# Side-chain swaps in a minibinder for a phage head-tail adapter protein

The target is a phage head-tail adapter protein from Cupriavidus.

Target sequence: MGFDPAVFWSAFRSAGMLTTASWSGGPDFDVGFEEPETLMVEGALHVAERTIEYQTQDAPTLRRDDVVTIDGKRYRLSQTPQKQGDGFFSRAVLETAP

Starting binder sequence: SNPKAVIKDIDTVIKAYLKAEEKPYSVRHMLLSFLTKSAILVAGSKKAKEEVVKKIEKLKKKEKDEDVKKELENIIKQVKNN

Predicted complex (target, then binder):
């Protein structure tokens, strides 16, 4: 009636804001992937968290220590995913995985 | 990710947001998340940054929720500082 998340999600994809994550616990799913970029290697850095944001329904069993692959690189969830507000979205912090 | 495409997508998202009869967390979150990411995508174009600021300022004037207004102000600052 009022809200259709598919319209918003389509806009995210159209703008190039989503990428595909794969994992062993289920199908591939779209994520909003945030990765801090540092252009200077002088020890003065902005250390923002590396995160994914995703529709909770797309990976409802994703949990701490699971490994996701994004753009060919492996990442481990360093914390339990946090459901946001009404639970439609989840957010997880990532660290690089060997 | 060309700036013109991002600006058109911003119009689409703002229009959908304003048309939403109820604005629960997920609706507010989608709007704010999209605008925040758009700020990053337009960082390389002064003209696009100015246009994005204008669109967000216009939305802020229509917005009645003080928490959303505050977040919109934060996004405007981010666009200007990028």
């Amino acid at each position: 009636m009022g809200f259709d998340p598919a319209v918003f999600w389509s806009a995210f994809r159209s703008a190039g804001m989503l990428t595909t994550a794969s994992w062993s616990g289920g199908p591939d799913f779209d994520v909003g992937f945030e990765e801090p970029e540092t252009l200077m290697v002088e020890g003065a850095l902005h250390v923002a968290e590396r995160t994914i944001e995703y529709q909770t329904q797309d990976a409802p069993t994703l949990r701490r220590d699971d490994v996701v692959t994004i753009d060919g690189k492996r990442y481990r969830l360093s914390q339990t995913p946090q459901k946001q507000g009404d639970g439609f979205f989840s957010r997880a912090v990532l660290e690089t995985a060997p | 990710s060309n700036p013109k495409a991002v600006i058109k997508d911003i119009d689409t998202v703002i229009k959908a947001y304003l048309k939403a009869e109820e604005k629960p967390y997920s609706v507010r979150h989608m709007l704010l998340s999209f605008l925040t990411k758009s700020a990053i995508l337009v960082a390389g174009s002064k003209k696009a940054k100015e246009e994005v600021v204008k669109k967000i300022e216009k939305l802020k004037k229509k917005e009645k929720d003080e928490d959303v207004k505050k977040e919109l102000e934060n996004i405007i600052k981010q666009v200007k500082n990028n």

All structures and binding effects described here are computed predictions, not experimental measurements.

## V27A

What happens when Val27, in the binder's second helix, shrinks to alanine?

Prediction: Binding is much stronger, and this variant becomes the baseline. Alanine keeps valine's contact with target Phe3. Nearby, binder Pro24 gains contact with Phe3, Ser26 reaches target Phe89, and the Tyr25 backbone hydrogen-bonds to target Asp86, although binder Leu41 loses target Met17. The smaller side chain probably lets the start of this helix settle against the target.

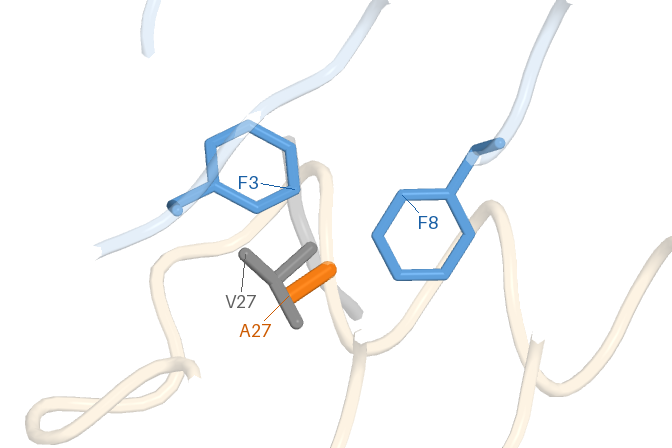
V27A beside target Phe3 and Phe8, with the old side chain gray, the new one orange and target residues blue. Throughout, dashed lines are the polar contacts of just the one model drawn; some don't hold up in repeat predictions, and the text doesn't count them.

## A16R

How does arginine fare in place of Ala16, in the binder's first helix?

Prediction: Binding is much weaker. Arginine keeps alanine's contacts with target Val7 and Phe8 and adds a salt bridge to Asp4. However, binder Ala20 loses target Phe3, Ser26 loses Phe88, and the Tyr25 backbone bond to Asp86 disappears. The long side chain may shift the binder, costing more than the salt bridge returns.

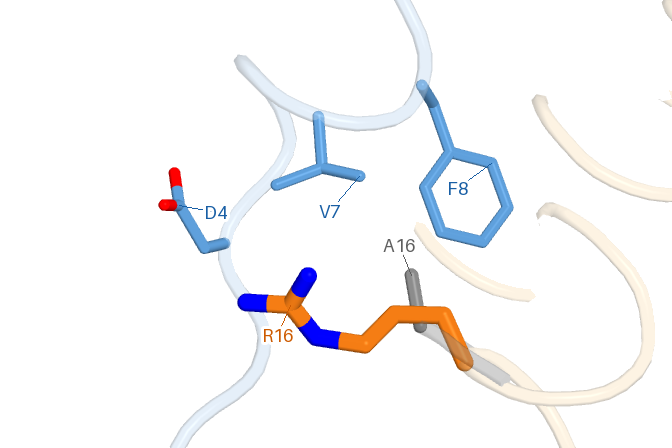
A16R with target Asp4, Val7 and Phe8.

## P24D

What follows from replacing Pro24, just before the binder's second helix, with aspartate?

Prediction: The effect is strongly negative. Proline rests against target Phe3, which aspartate only grazes. Neighbouring Tyr25 also loses its hold on target Gln84, Gly85 and Asp86. Proline's rigid, nonpolar ring probably both suits the phenylalanine and positions the tyrosine.

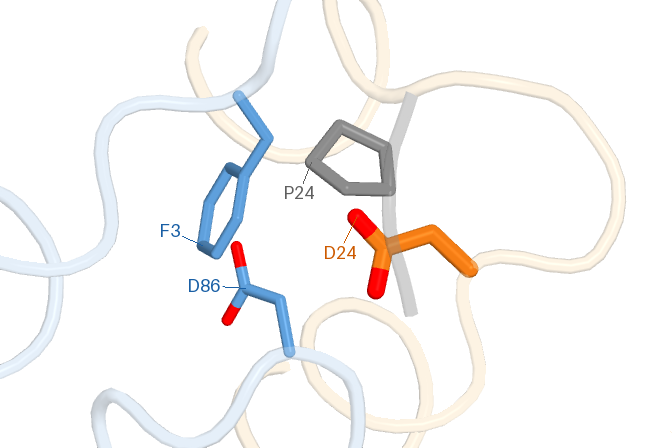
P24D with target Phe3 and Asp86.

## V42I

What does isoleucine do in place of Val42, in the binder's second helix?

Prediction: Binding is stronger, making this variant the baseline. Neither residue touches the target consistently, so the contacts do not explain the gain. Better packing within the binder is one possibility.

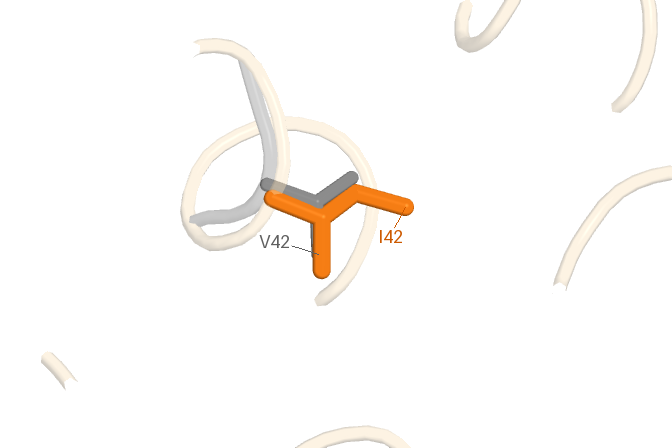
V42I, with no target residue near enough to be drawn.

## T12V

How does binding respond when Thr12, in the binder's first helix, becomes valine?

Prediction: Binding is essentially unchanged, and the baseline stays. Both side chains merely brush target Val7. Trading a hydroxyl for a methyl group seems to matter little at so marginal a contact.

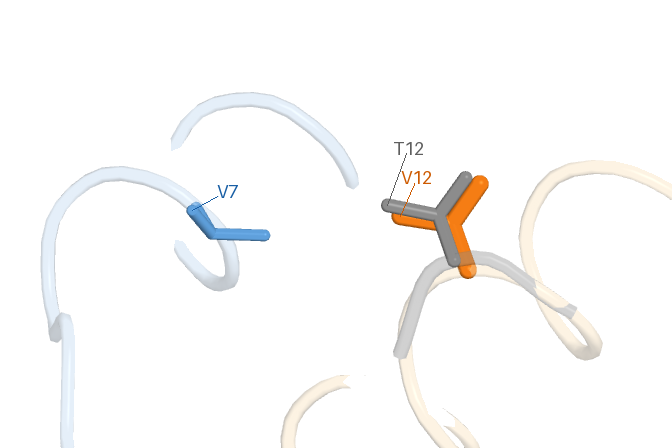
T12V beside target Val7.

## V13L + A16N + Y25F

What comes of pairing two swaps in the binder's first helix with one in its second?

Prediction: Together they weaken binding greatly. Leu13 extends valine's contact with target Phe8 to Val7 and Ala11, while Asn16 keeps Phe8 but loses Val7. Phe25 still lies against target Gln84 and Gly85 but lacks the backbone bond to Asp86. Binder Asp9 gains target Ala11, and Tyr17 loses Phe8. Extra bulk on the first helix may displace the binder, though no swap can be blamed individually.

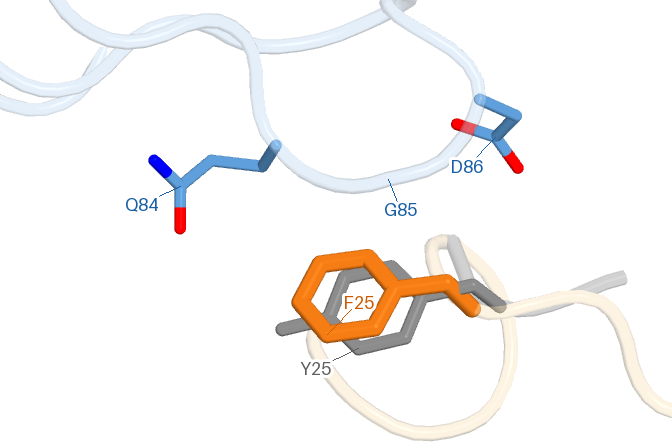
Y25F with target Gln84, Gly85 and Asp86.

## K37R

What is the effect of exchanging Lys37, in the binder's second helix, for arginine?

Prediction: The swap weakens binding. Both residues lie against target Met17 and form a salt bridge with Glu34, so the contacts leave the loss unexplained. Arginine's broader tip may fit less comfortably despite carrying the same charge.

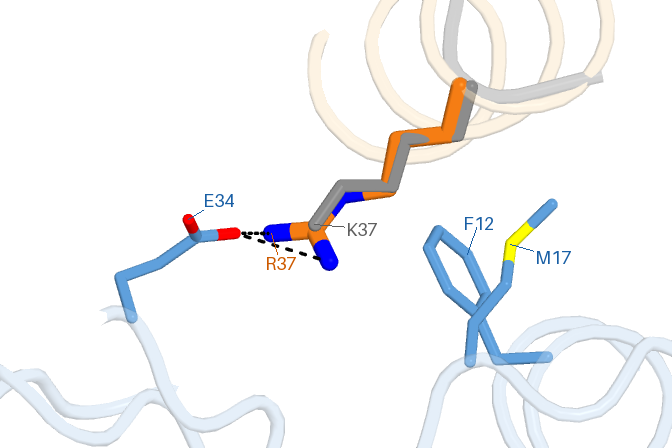
K37R with target Phe12, Met17 and Glu34.

## L31I

What happens when Leu31, in the binder's second helix, becomes its isomer isoleucine?

Prediction: Binding is far weaker. Isoleucine presses against target Phe8, which leucine only skims, but binder Tyr17 loses its own contact with that ring. Branching next to the backbone may disturb the helix or the fit around Phe8.

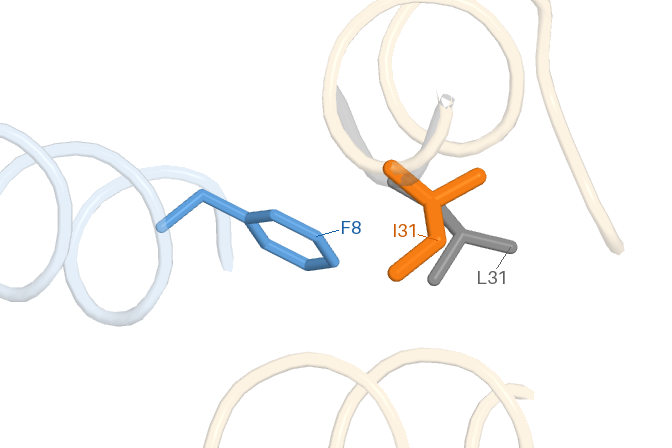
L31I beside target Phe8.

## A16I

How does isoleucine fare at the binder's position 16?

Prediction: It weakens binding sharply. Isoleucine meets target Val7 and Phe8 just as alanine does, but binder Ala20 loses target Phe3 and Asp9 loses its hydrogen bond to target Ser14. Charged arginine and nonpolar isoleucine both cost the Ala20 contact, which suggests that size is the problem here.

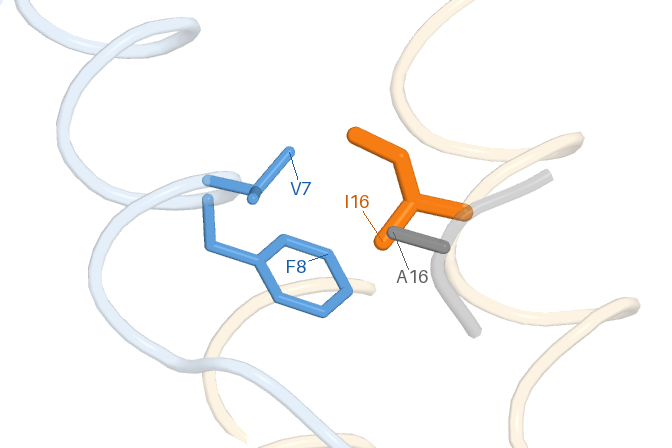
A16I with target Val7 and Phe8.

## D9S + E21R + L41F

What results from changing the binder's first helix, the following loop and the second helix together?

Prediction: The combined effect is negative. Ser9 trades aspartate's hydrogen bond to target Ser14 for a contact with Ala11 and a bond to its backbone. Arg21 loses Glu21's backbone-to-backbone bond with target Met1. Phe41 settles against target Gly16 and Met17, whereas leucine only brushes Ala15 and Met17. Binder Tyr17 also loses target Phe8. The new contacts apparently fail to offset the losses, but the swaps cannot be separated.

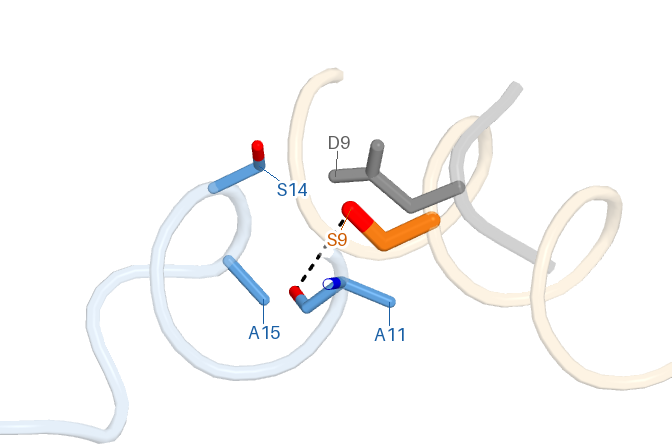
D9S with target Ala11, Ser14 and Ala15.

## D9G + I10A + M30K

What happens when two residues in the binder's first helix shrink and Met30, in the second, becomes lysine?

Prediction: Binding is stronger, and all three swaps enter the baseline. Lys30 keeps methionine's contacts with target Phe8, Trp9, Phe12 and Phe89 and adds a salt bridge to Glu53. Gly9 gives up the bond to target Ser14 and only grazes Ala11, while position 10 has no lasting target contact either way.

Elsewhere, binder Thr12 gains target Ala11 and Leu41 regains Met17, while Ala16 loses Val7, Tyr17 loses Phe8 and His29 loses its hydrogen bond to Glu53. Lysine plausibly suits this site, with a hydrocarbon stem for the rings and a charged tip for the acid, but the credit belongs to the set.

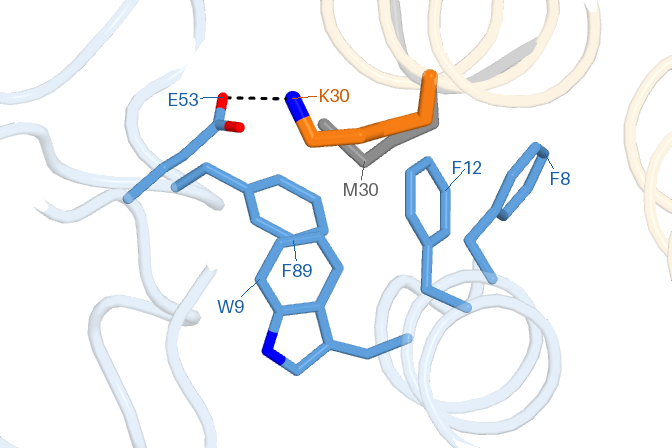
M30K with target Phe8, Trp9, Phe12, Glu53 and Phe89.

## K30I

What does isoleucine do in place of the binder's new Lys30?

Prediction: Binding becomes much weaker. Isoleucine retains target Phe8, Phe12 and Phe89 but loses Trp9 and the Glu53 salt bridge. Binder Thr12 also loses target Ala11, and restored bonds from His29 to target Glu53 and from Glu21 to the Met1 backbone do not compensate. A short, branched, nonpolar side chain seems poorly suited to spanning the rings and the acid.

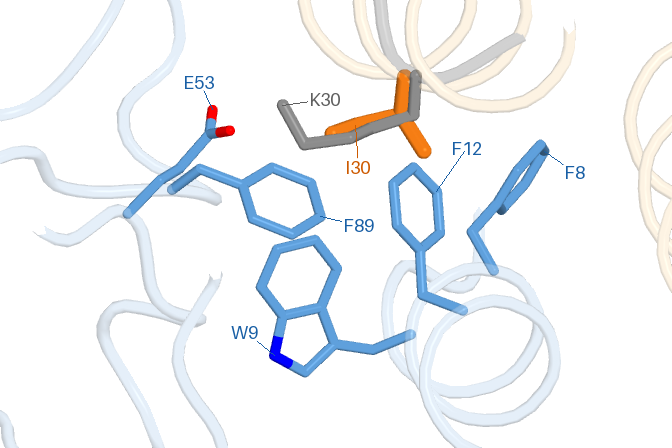
K30I with target Phe8, Trp9, Phe12, Glu53 and Phe89.

## Y25I + V53F + K58A

How does the binder respond to isoleucine at position 25 plus two swaps in its third helix?

Prediction: This variant weakens binding. Ile25 keeps the backbone bond to target Asp86 but loses tyrosine's contacts with Gln84 and Gly85. Binder Thr12 loses target Ala11, and Lys37 loses Phe12. Binder positions 53 and 58 make no consistent target contact before or after. The missing ring is a plausible cause, although the other swaps could affect the fold.

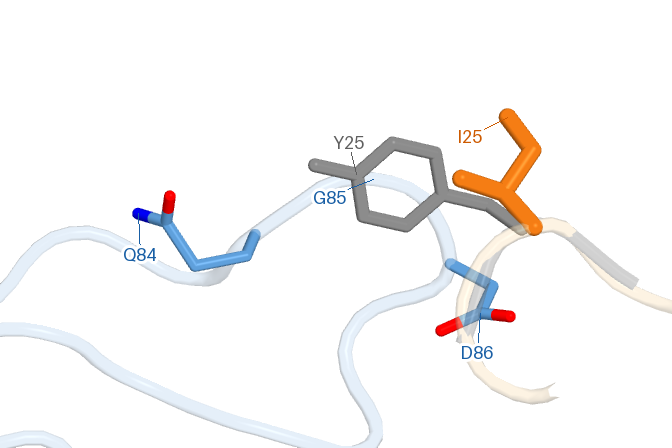
Y25I with target Gln84, Gly85 and Asp86.

## K30Q

What happens when the binder's Lys30 becomes glutamine?

Prediction: Binding stays about the same, so the baseline keeps lysine. Glutamine touches target Phe8, Phe12 and Phe89 and replaces the Glu53 salt bridge with a hydrogen bond. It loses Trp9, and binder Lys37 loses Phe12. Since isoleucine also lacks the Trp9 contact, a flexible side chain with a polar tip probably matters more than either that contact or a full charge.

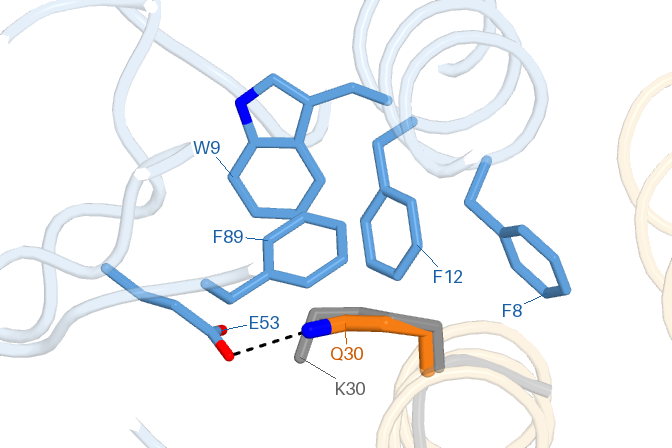
K30Q with target Phe8, Trp9, Phe12, Glu53 and Phe89.

## A5N

What follows when Ala5, early in the binder's first helix, becomes asparagine?

Prediction: The effect is neutral, and the baseline stays. Alanine lightly touches target Ser14 and Ala15, whereas asparagine hydrogen-bonds to the Ser14 backbone. Binder Lys37 loses target Phe12. A bond at the interface's edge may offer little over bonding with water.

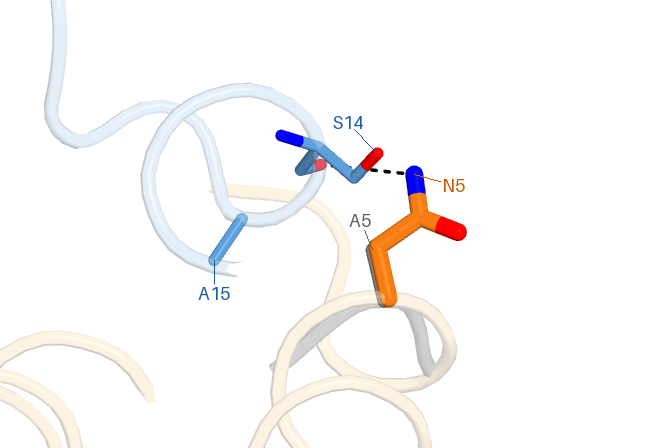
A5N with target Ser14 and Ala15.

## H29R + K30W + F34Y

What comes of enlarging three side chains along the binder's second helix?

Prediction: The effect is heavily negative. Arg29 forms a salt bridge with target Glu53, which histidine only brushes, but also approaches the like-charged target Arg91. Trp30 keeps lysine's aromatic partners and touches Glu53 without a salt bridge. Tyr34 retains phenylalanine's contacts with target Ala11, Phe12, Ala15 and Met17, bringing a hydroxyl to a nonpolar patch. Binder Tyr25 loses target Gln84 and Gly85, and Thr12 loses Ala11. Repulsion, crowding or the hydroxyl could each contribute.

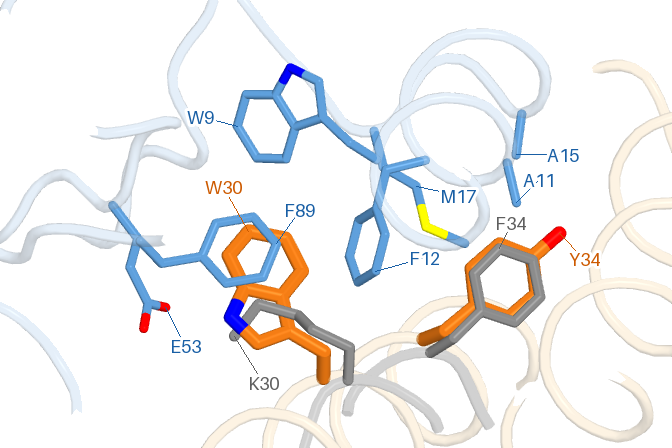
K30W + F34Y with target Trp9, Ala11, Phe12, Ala15, Met17, Glu53 and Phe89.

## E21F + K30F + S33Q

How do phenylalanines at binder positions 21 and 30 fare alongside glutamine at 33?

Prediction: Binding is considerably weaker. Phe21 loses glutamate's hydrogen bond to the target Met1 backbone. Phe30 keeps lysine's aromatic partners but cannot pair with target Glu53. Gln33 bonds to Glu53 instead and leans on target Phe12, which serine hardly reaches, while binder Lys37 loses Phe12. The result fits a preference for a slender side chain at position 30, without isolating it.

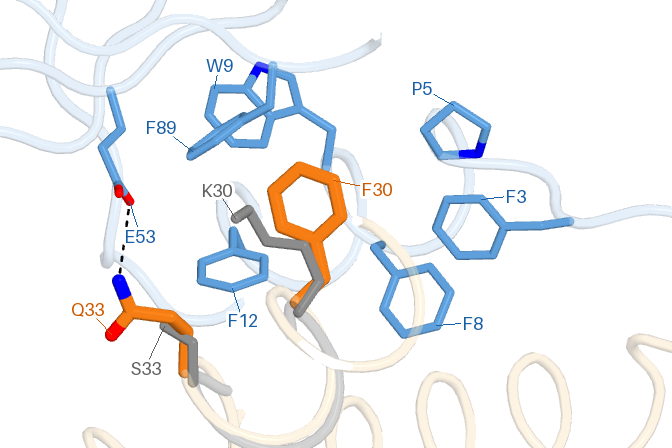
K30F + S33Q with target Phe3, Phe8, Trp9, Phe12, Glu53 and Phe89.

## Y25K

What does lysine do in place of the binder's Tyr25?

Prediction: It weakens binding greatly. The backbone bond to target Asp86 survives, but the contacts with Gln84 and Gly85 vanish. Binder Thr12, Ser26 and Lys37 also lose target Ala11, Phe3 and Phe12, respectively. Tyrosine's flat ring probably rests on this target loop in a way that lysine cannot.

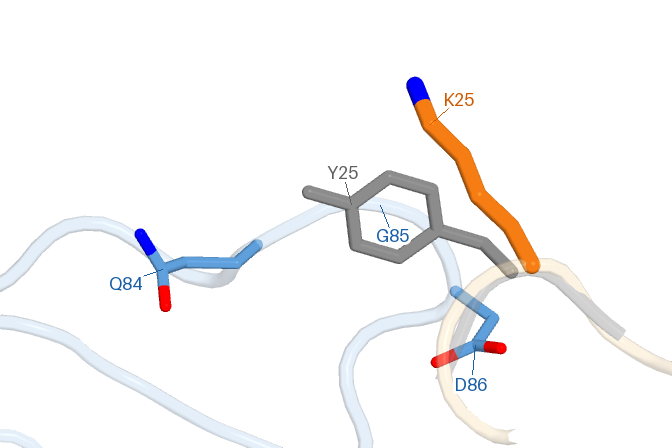
Y25K with target Gln84, Gly85 and Asp86.

## The resulting design

The best design carries D9G + I10A + V27A + M30K + V42I. Its predicted binding is much stronger than that of the starting binder, and its interface is modelled with confidence.

Final binder sequence: SNPKAVIKGADTVIKAYLKAEEKPYSARHKLLSFLTKSAILIAGSKKAKEEVVKKIEKLKKKEKDEDVKKELENIIKQVKNN

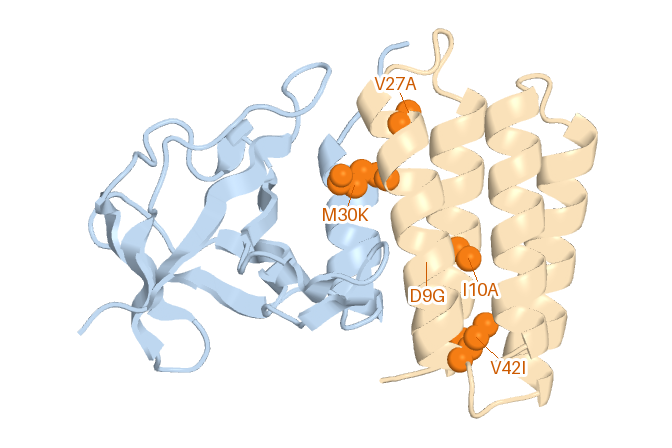
The final complex, with the target pale blue, the binder pale orange and side chains that differ from the start as orange spheres.

## What this target wants from a binder

The predictions favor a close fit around the target's aromatic residues. Binder Val13 and Ala16 meet target Phe8, while Pro24 and Ala27 meet Phe3. Positions 16 and 27 do best with alanine, and position 24 prefers proline to aspartate. Tyr25 supplies a ring for target Gln84 and Gly85, and Ser26 hydrogen-bonds to Asp86 while touching Phe3, Phe88 and Phe89.

At binder position 30, the predictions favor a flexible side chain with a polar tip, lysine or glutamine, that crosses target Phe8, Phe12 and Phe89 to reach Glu53. Further along, Phe34 covers the nonpolar patch of target Ala11, Phe12, Ala15 and Met17, Lys37 pairs with Glu34, and Leu41 rests on Met17. Away from the interface, isoleucine is preferred to valine at 42.

The predictions argue against bulk at binder position 16, removing the ring at 25, isoleucine at 30 or 31, and arginine at 37. Aromatic residues at 30 also look unfavorable, though they appear only alongside other swaps. An added salt bridge or hydrogen bond does not by itself ensure stronger predicted binding, especially when the surrounding fit suffers.